User: The target is a recombinase domain-containing protein from Phreatobacter, possibly just one domain of it. Where does my nanobody sit on it?

Target: MTSGKARDDNEMARALFDGFVDAILPVIRDYLAHGTRDHAAIAEAFNARGIPCWGRERWIATDIRMVLSHGQTRQQASTR

Starting nanobody: EVQLVESGGGLVQAGGSLRLSCVASGIIVRKSIMAWYRQPPGNERDWVATIIVVVTNYADSVKGRFTVSRDNAKNTLYLQMNSLEPEDTATYYCWDLRRDIWGQGTLVTVSS

Here is the predicted structure of the unmutated complex.
Amino acid sequence: MTSGKARDDNEMARALFDGFVDAILPVIRDYLAHGTRDHAAIAEAFNARGIPCWGRERWIATDIRMVLSHGQTRQQASTR
Amino acid sequence: EVQLVESGGGLVQAGGSLRLSCVASGIIVRKSIMAWYRQPPGNERDWVATIIVVVTNYADSVKGRFTVSRDNAKNTLYLQMNSLEPEDTATYYCWDLRRDIWGQGTLVTVSS
């Protein structure tokens, strides 16, 4: 078992990332719904708008796919 | 009803500091993508900074001088502005990206 401080920091980091995905996922879905289905195009739109990327200086298609995949997993867990 | 209310603007000498506040109702700031924009007199609105949770991005003109933060208990977004210059004179607006909602703005005047 890690110390209480280390465990609290890990839980905080996960909560922050989950919050980031929850905030940006609807925006990505709005782009998809309005006809921008190319993930690289969505990433470039985010970069043009100054939207910060988690852990990277700018968005690339892989970041969009990672968010969508993470959001899918969270939705499946919550429908139980 | 969603509402954003900016405050903290005023007159300050060049080199000075100000902290702007944006109090939100009808949305949860911690869960939102929010930004600061500014509109210099007679010009269009310019992007200043965006925050998602703890990840931030700044316009080049304000990097190192401006910091975005929030107080989740007060549902409030802040813009700390240091080393102010006359070209920072503008009406500052907070903005909620998802709902496309603006506050009324708060005027910052930086005298030389």

Reply: On a largely hydrophobic patch of the target, formed by a helical stretch including L16, F20, A23 and V27 and a loop around G50 to W54. All structures and binding changes here come from computation, with nothing measured. Numbering runs sequentially along each chain, without an antibody scheme, and mutations are always in the binder.

User: The first round is I33L in CDR1, where isoleucine rests on target A23 and I24. How does binding respond?

Reply: Predicted binding suffers, and the complex has no reliable pose. Leucine is equally greasy but branches further from the backbone, so shape probably matters here.

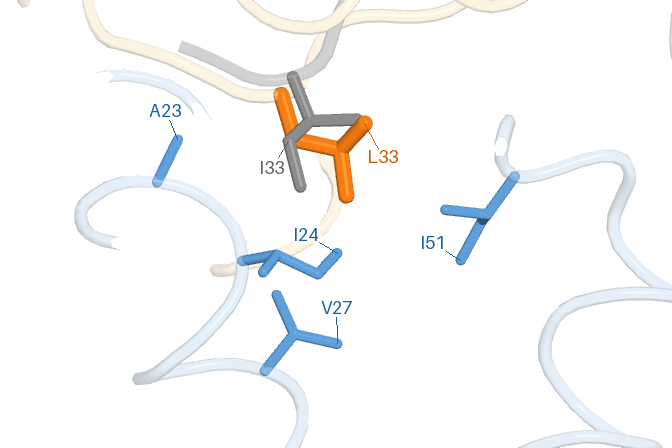
I33L beside target A23 and I24, with the old side chain gray, the new one orange and target residues blue. Throughout, dashed lines are the polar contacts of just the one model drawn; some don't hold up in repeat predictions, and the text doesn't count them.

User: What's the likely effect of V53P? This CDR2 valine touches target L16, G19 and F20.

Reply: Likely a loss, with no dependable placement. Proline restricts the backbone and may bend the loop away from the helix.

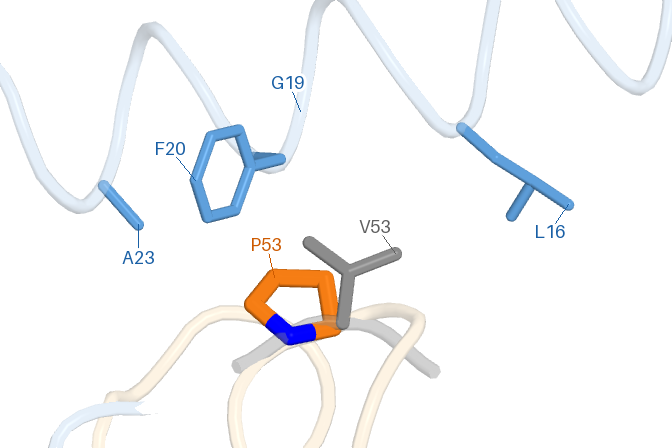
V53P with target L16, G19 and F20.

User: Is I33T with I52F favourable or unfavourable? I33 meets target A23 and I24; CDR2's I52 meets target F20 and P52.

Reply: Unfavourable, by prediction, and the docking is uncertain. Threonine sheds hydrophobic surface and phenylalanine adds bulk; either could spoil the fit.

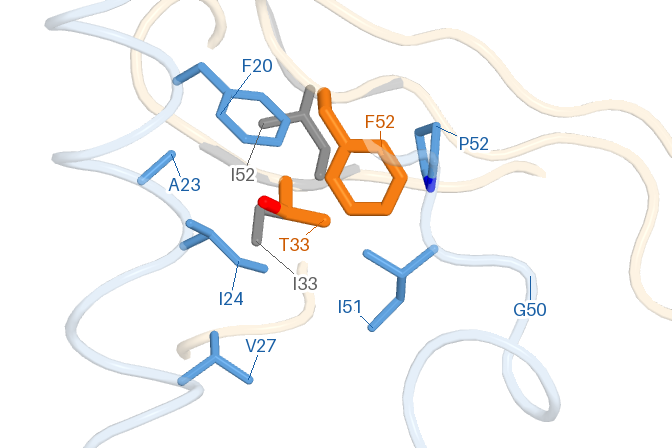
I33T and I52F overlaid on the earlier pose, near target F20, A23 and P52.

User: Characterise V54G with V55S. In CDR2, V54 touches target L16 and W54, and V55 touches target F20, P52 and W54.

Reply: Modelled binding weakens, and no convincing pose emerges. Together they strip nonpolar side chains from an aromatic patch, and glycine may also loosen the loop.

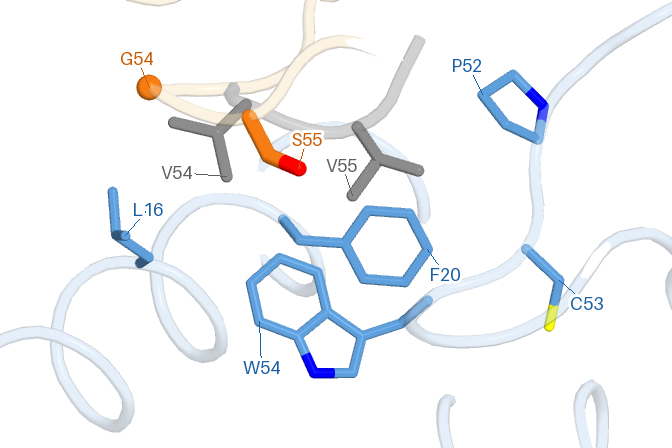
V54G and V55S with target L16, F20 and W54.

User: What should I expect from V53T with R98E? V53 lies against target L16, G19 and F20, and CDR3's R98 against target P26.

Reply: Probably weaker binding, with no trustworthy pose. A hydroxyl may suit that greasy spot poorly, or the charge reversal may hurt, given the target's acidic D30.

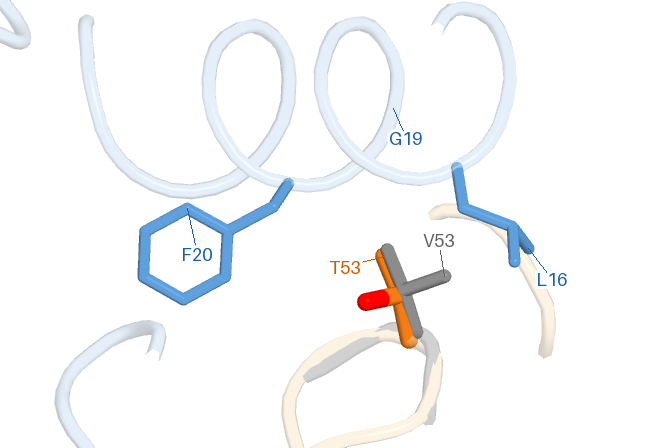
V53T with target L16, G19 and F20.

User: Do K31L and L97R help or hurt? CDR1's K31 grazes target A23, while CDR3's L97 leans on target V27 and I51.

Reply: They are predicted to hurt, leaving the placement unresolved. A charge beside hydrophobic residues is a plausible cause, though K31L could contribute.

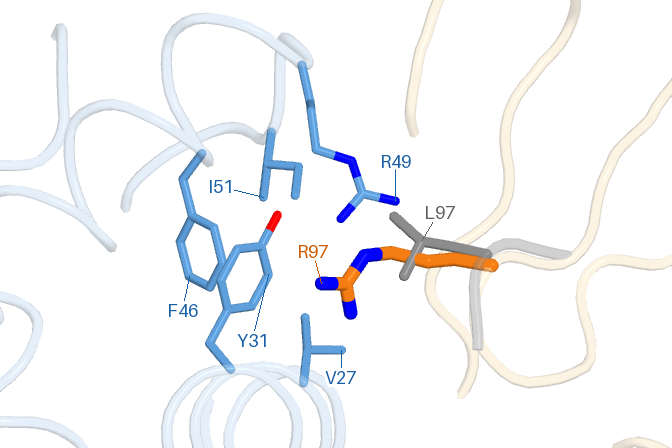
L97R overlaid on the earlier pose, near target V27, R49 and I51.

User: How does binding respond to V54D with L97S? V54 contacts target L16 and W54; L97 contacts target V27 and I51.

Reply: Computed binding drops, without a settled pose. Both put polar groups at nonpolar contacts, where shedding water is presumably costly.

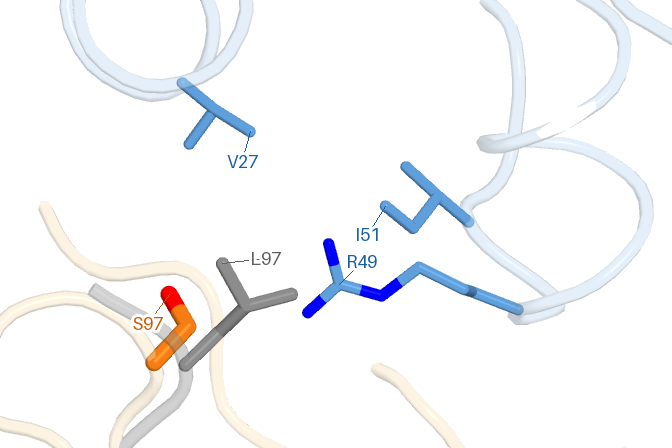
L97S overlaid on the earlier pose, near target V27 and I51.

User: What's the likely effect of K31M with N57Y? K31 only brushes target A23. CDR2's N57 hydrogen-bonds to the target's G50 backbone and touches target G50 and P52.

Reply: Likely a loss, and the pose is unreliable. Tyrosine probably cannot reproduce asparagine's short-reach hydrogen bond, but the two mutations aren't separated.

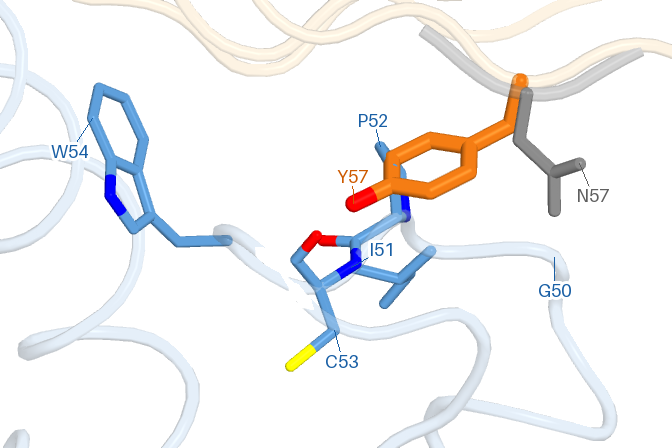
N57Y overlaid on the earlier pose, near target G50 and P52.

User: Is L97M with R98Y favourable? L97 sits against target V27 and I51, and R98 against target P26.

Reply: It is predicted to be unfavourable, with no clear docking. Methionine is more flexible and tyrosine removes a positive charge; either might be responsible.

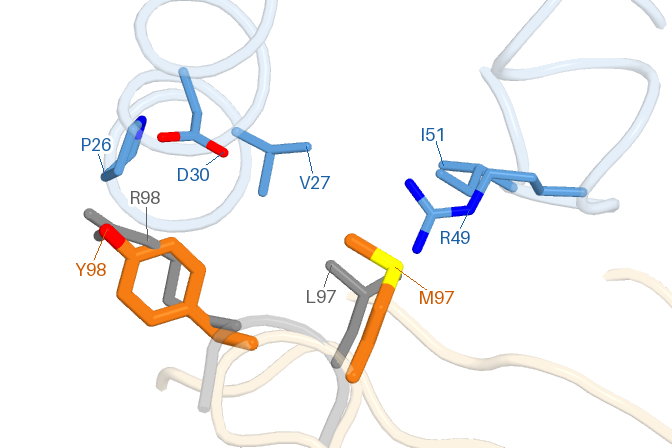
L97M and R98Y with target P26, V27 and I51.

User: Characterise I33R with I52L. I33 covers target A23 and I24, and I52 covers target F20 and P52.

Reply: Expected binding suffers, and the nanobody finds no firm position. Arginine seems too long and polar for this spot, and leucine may alter the neighbouring fit.

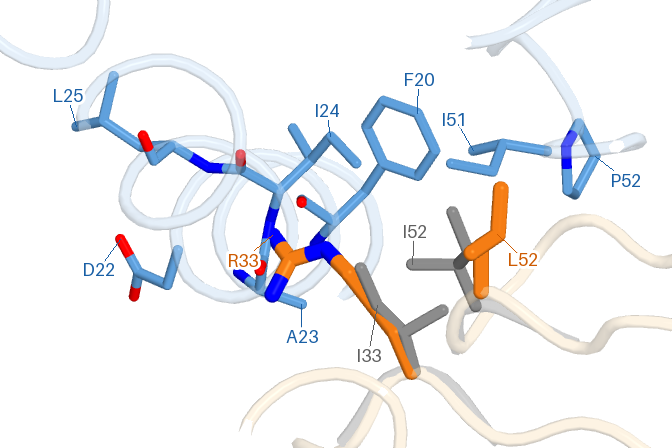
I33R and I52L overlaid on the earlier pose, near target F20, A23 and I24.

User: What about I33P alone, replacing that same contact with target A23 and I24?

Reply: Likely a loss, with the pose in doubt. Proline has less reach and no backbone NH, so it could disturb both the contact and the binder's strand.

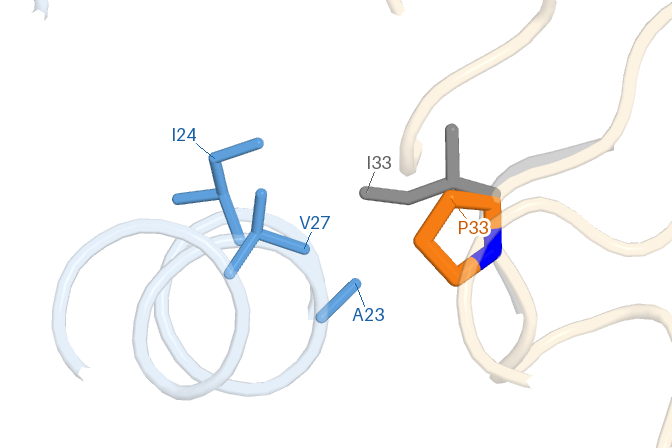
I33P overlaid on the earlier pose, near target A23 and I24.

User: Is V55L with L97I favourable or unfavourable? V55 touches target F20, P52 and W54; L97 touches target V27 and I51.

Reply: Favourable in the prediction, so this becomes the running best. L55 keeps all three partners, while I97 keeps only target I51. The binder's framework W47 and CDR2 T50 gain hydrogen bonds to the target's R49 backbone, and W47 also rests against that residue. The pair may seat the binder more snugly on the loop, though neither mutation can take sole credit.

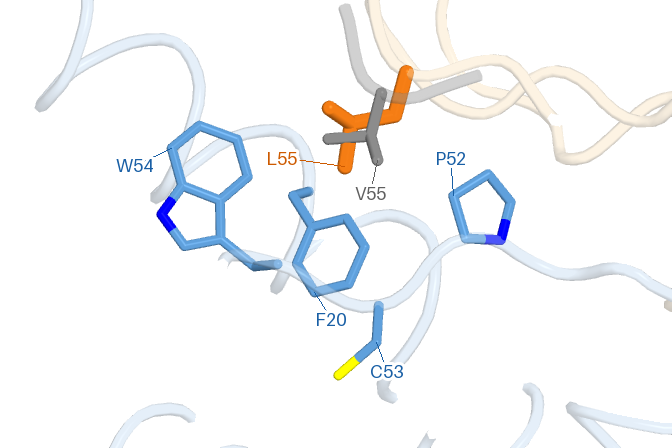
V55L with target F20, P52 and W54.

User: On that design, characterise K31Y with T50F. K31 skims target A23. T50 hydrogen-bonds to the target's R49 backbone and touches target G50, I51 and P52.

Reply: Predicted binding suffers badly, and no credible pose remains. Phenylalanine lacks threonine's hydroxyl and probably crowds the loop, although K31Y may share the blame.

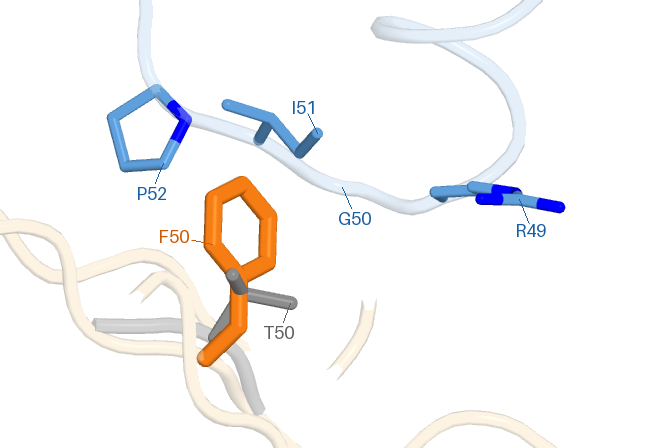
T50F overlaid on the earlier pose, near target R49 to P52.

User: What's the likely effect of T56I? This CDR2 threonine has only glancing contact with target P52.

Reply: Likely a gain, and it joins the running best. Isoleucine still hardly reaches target P52, and the binder's V53 loses contact with target G19, so the contacts don't explain the improvement.

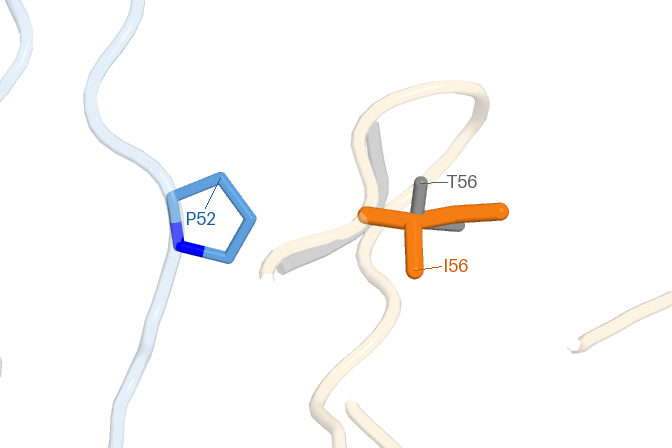
T56I beside target P52.

User: Do L55I and R98Y help or hurt? L55 meets target F20, P52 and W54. R98 now touches target P26 and V27 and forms a salt bridge with target D30.

Reply: They hurt greatly in the prediction, leaving no dependable pose. Tyrosine cannot make that salt bridge, and isoleucine may fit the aromatic patch less well.

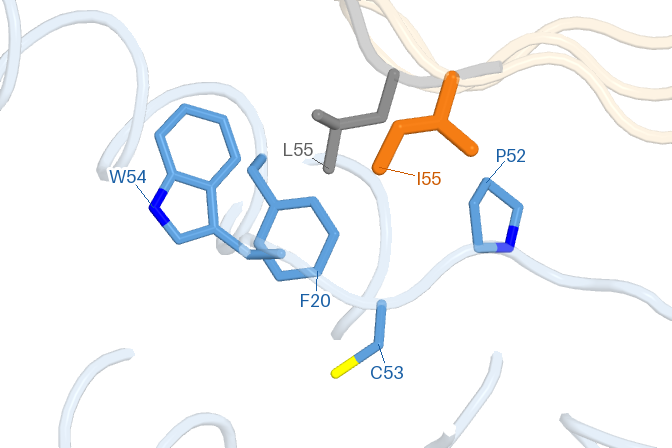
L55I with target F20, P52 and W54.

User: How does binding respond to I52Q with L55M? I52 now contacts target F20, A23, I24 and P52; L55 contacts target F20, P52 and W54.

Reply: Modelled binding falls sharply, and the docking is unresolved. Glutamine brings a polar amide into the hydrophobic centre, a plausible cause, though methionine's share is unknown.

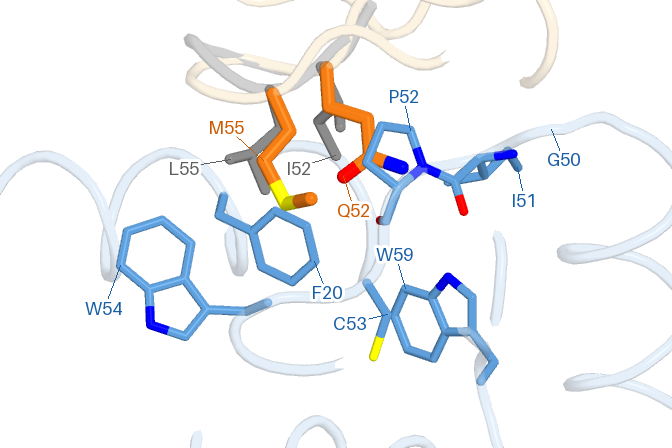
I52Q and L55M overlaid on the earlier pose, near target F20, P52 and W54.

User: What should I expect from I97A, where isoleucine touches target I51?

Reply: Likely no real change, so the running best keeps I97. Alanine makes no lasting target contact, while the binder's V53 regains target G19. A large side chain at 97 seems dispensable in this design.

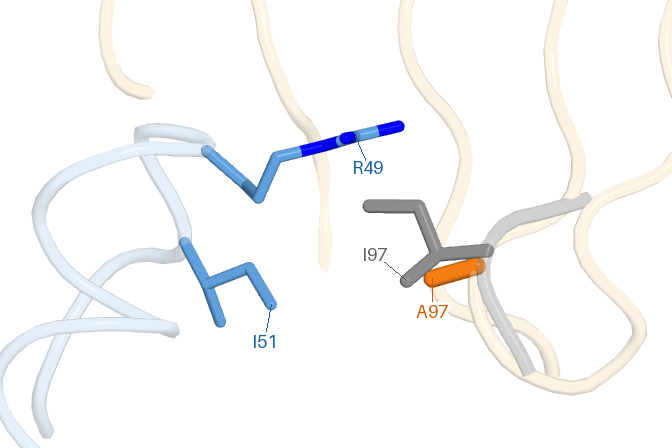
I97A with target R49 and I51.

User: Is I28L with I97D favourable or unfavourable? CDR1's I28 has no persistent target contact, and I97 rests on target I51.

Reply: Unfavourable, as computed. L28 stays out of contact, and D97 forms a salt bridge with target R49. However, the binder's W47 and W95 stop touching R49, and W47 loses its hydrogen bond to that backbone. The new charge pair may displace more useful contacts.

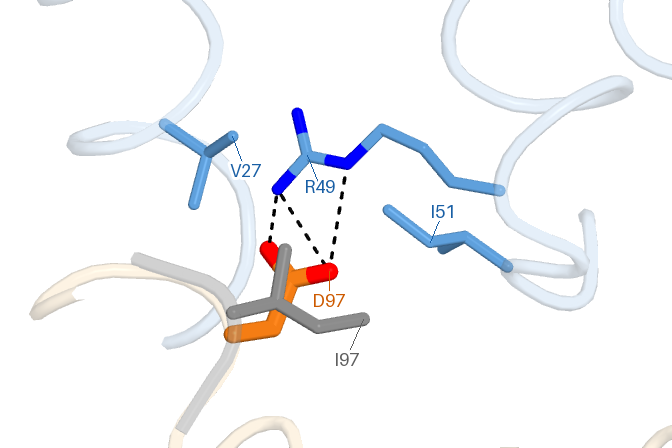
I97D with target V27, R49 and I51.

User: Characterise I28L with W95Q. I28 makes no regular target contact, while W95, at the base of CDR3, lies against target R49.

Reply: Predicted binding improves, and both are carried forward. Neither new residue holds a steady target contact, so the contacts offer no explanation, and neither mutation is tested alone.

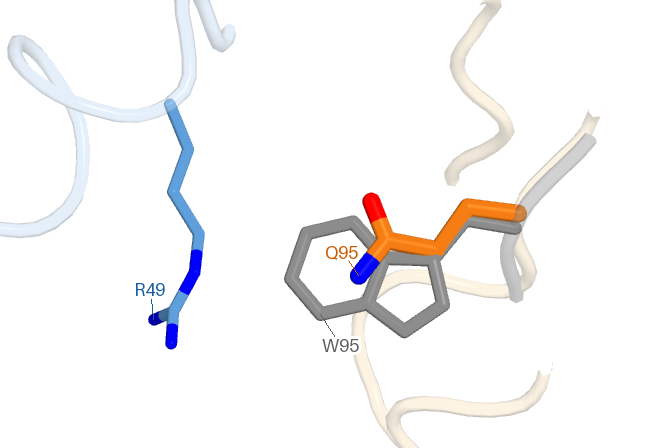
W95Q beside target R49.

User: Which design is best overall?

Reply: The one carrying I28L, V55L, T56I, W95Q and L97I. It is predicted to bind far better than the start, with a confidently modelled interface.

Final nanobody: EVQLVESGGGLVQAGGSLRLSCVASGILVRKSIMAWYRQPPGNERDWVATIIVVLINYADSVKGRFTVSRDNAKNTLYLQMNSLEPEDTATYYCQDIRRDIWGQGTLVTVSS

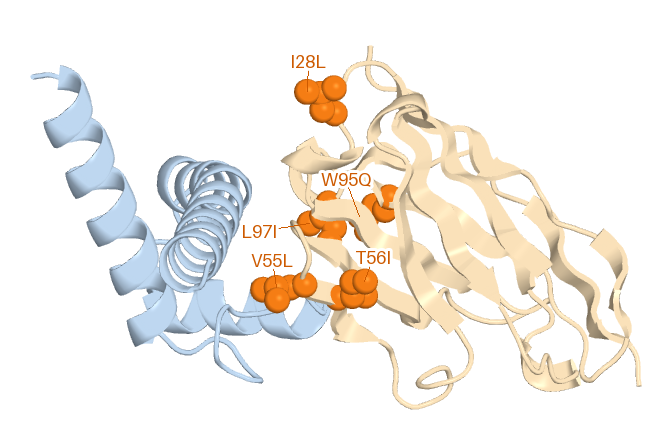
The final complex, target pale blue and binder pale orange, with side chains that differ from the start as orange spheres.

User: What does this target want from a binder?

Reply: The predictions favour branched hydrophobic side chains over its central patch: binder I33 on target A23 and I24, and binder I52, V53, V54 and L55 across target L16, F20, P52 and W54. Shape appears to count, since even leucine at 33 fares worse.

Around that core, they favour hydrogen bonds from binder W47, T50 and N57 to the target's R49 and G50 backbone, and a positive side chain at binder 98 facing target D30. Isoleucine is preferred to threonine at binder 56, for unclear reasons, and 97 accepts isoleucine or alanine.

They argue against proline at binder 33 or 53. With less certainty, because these mutations come in pairs, they also disfavour polar groups in the hydrophobic centre, aromatic rings at 50, 52 or 57, losing the arginine at 98, and charge at 97, even when it makes a salt bridge.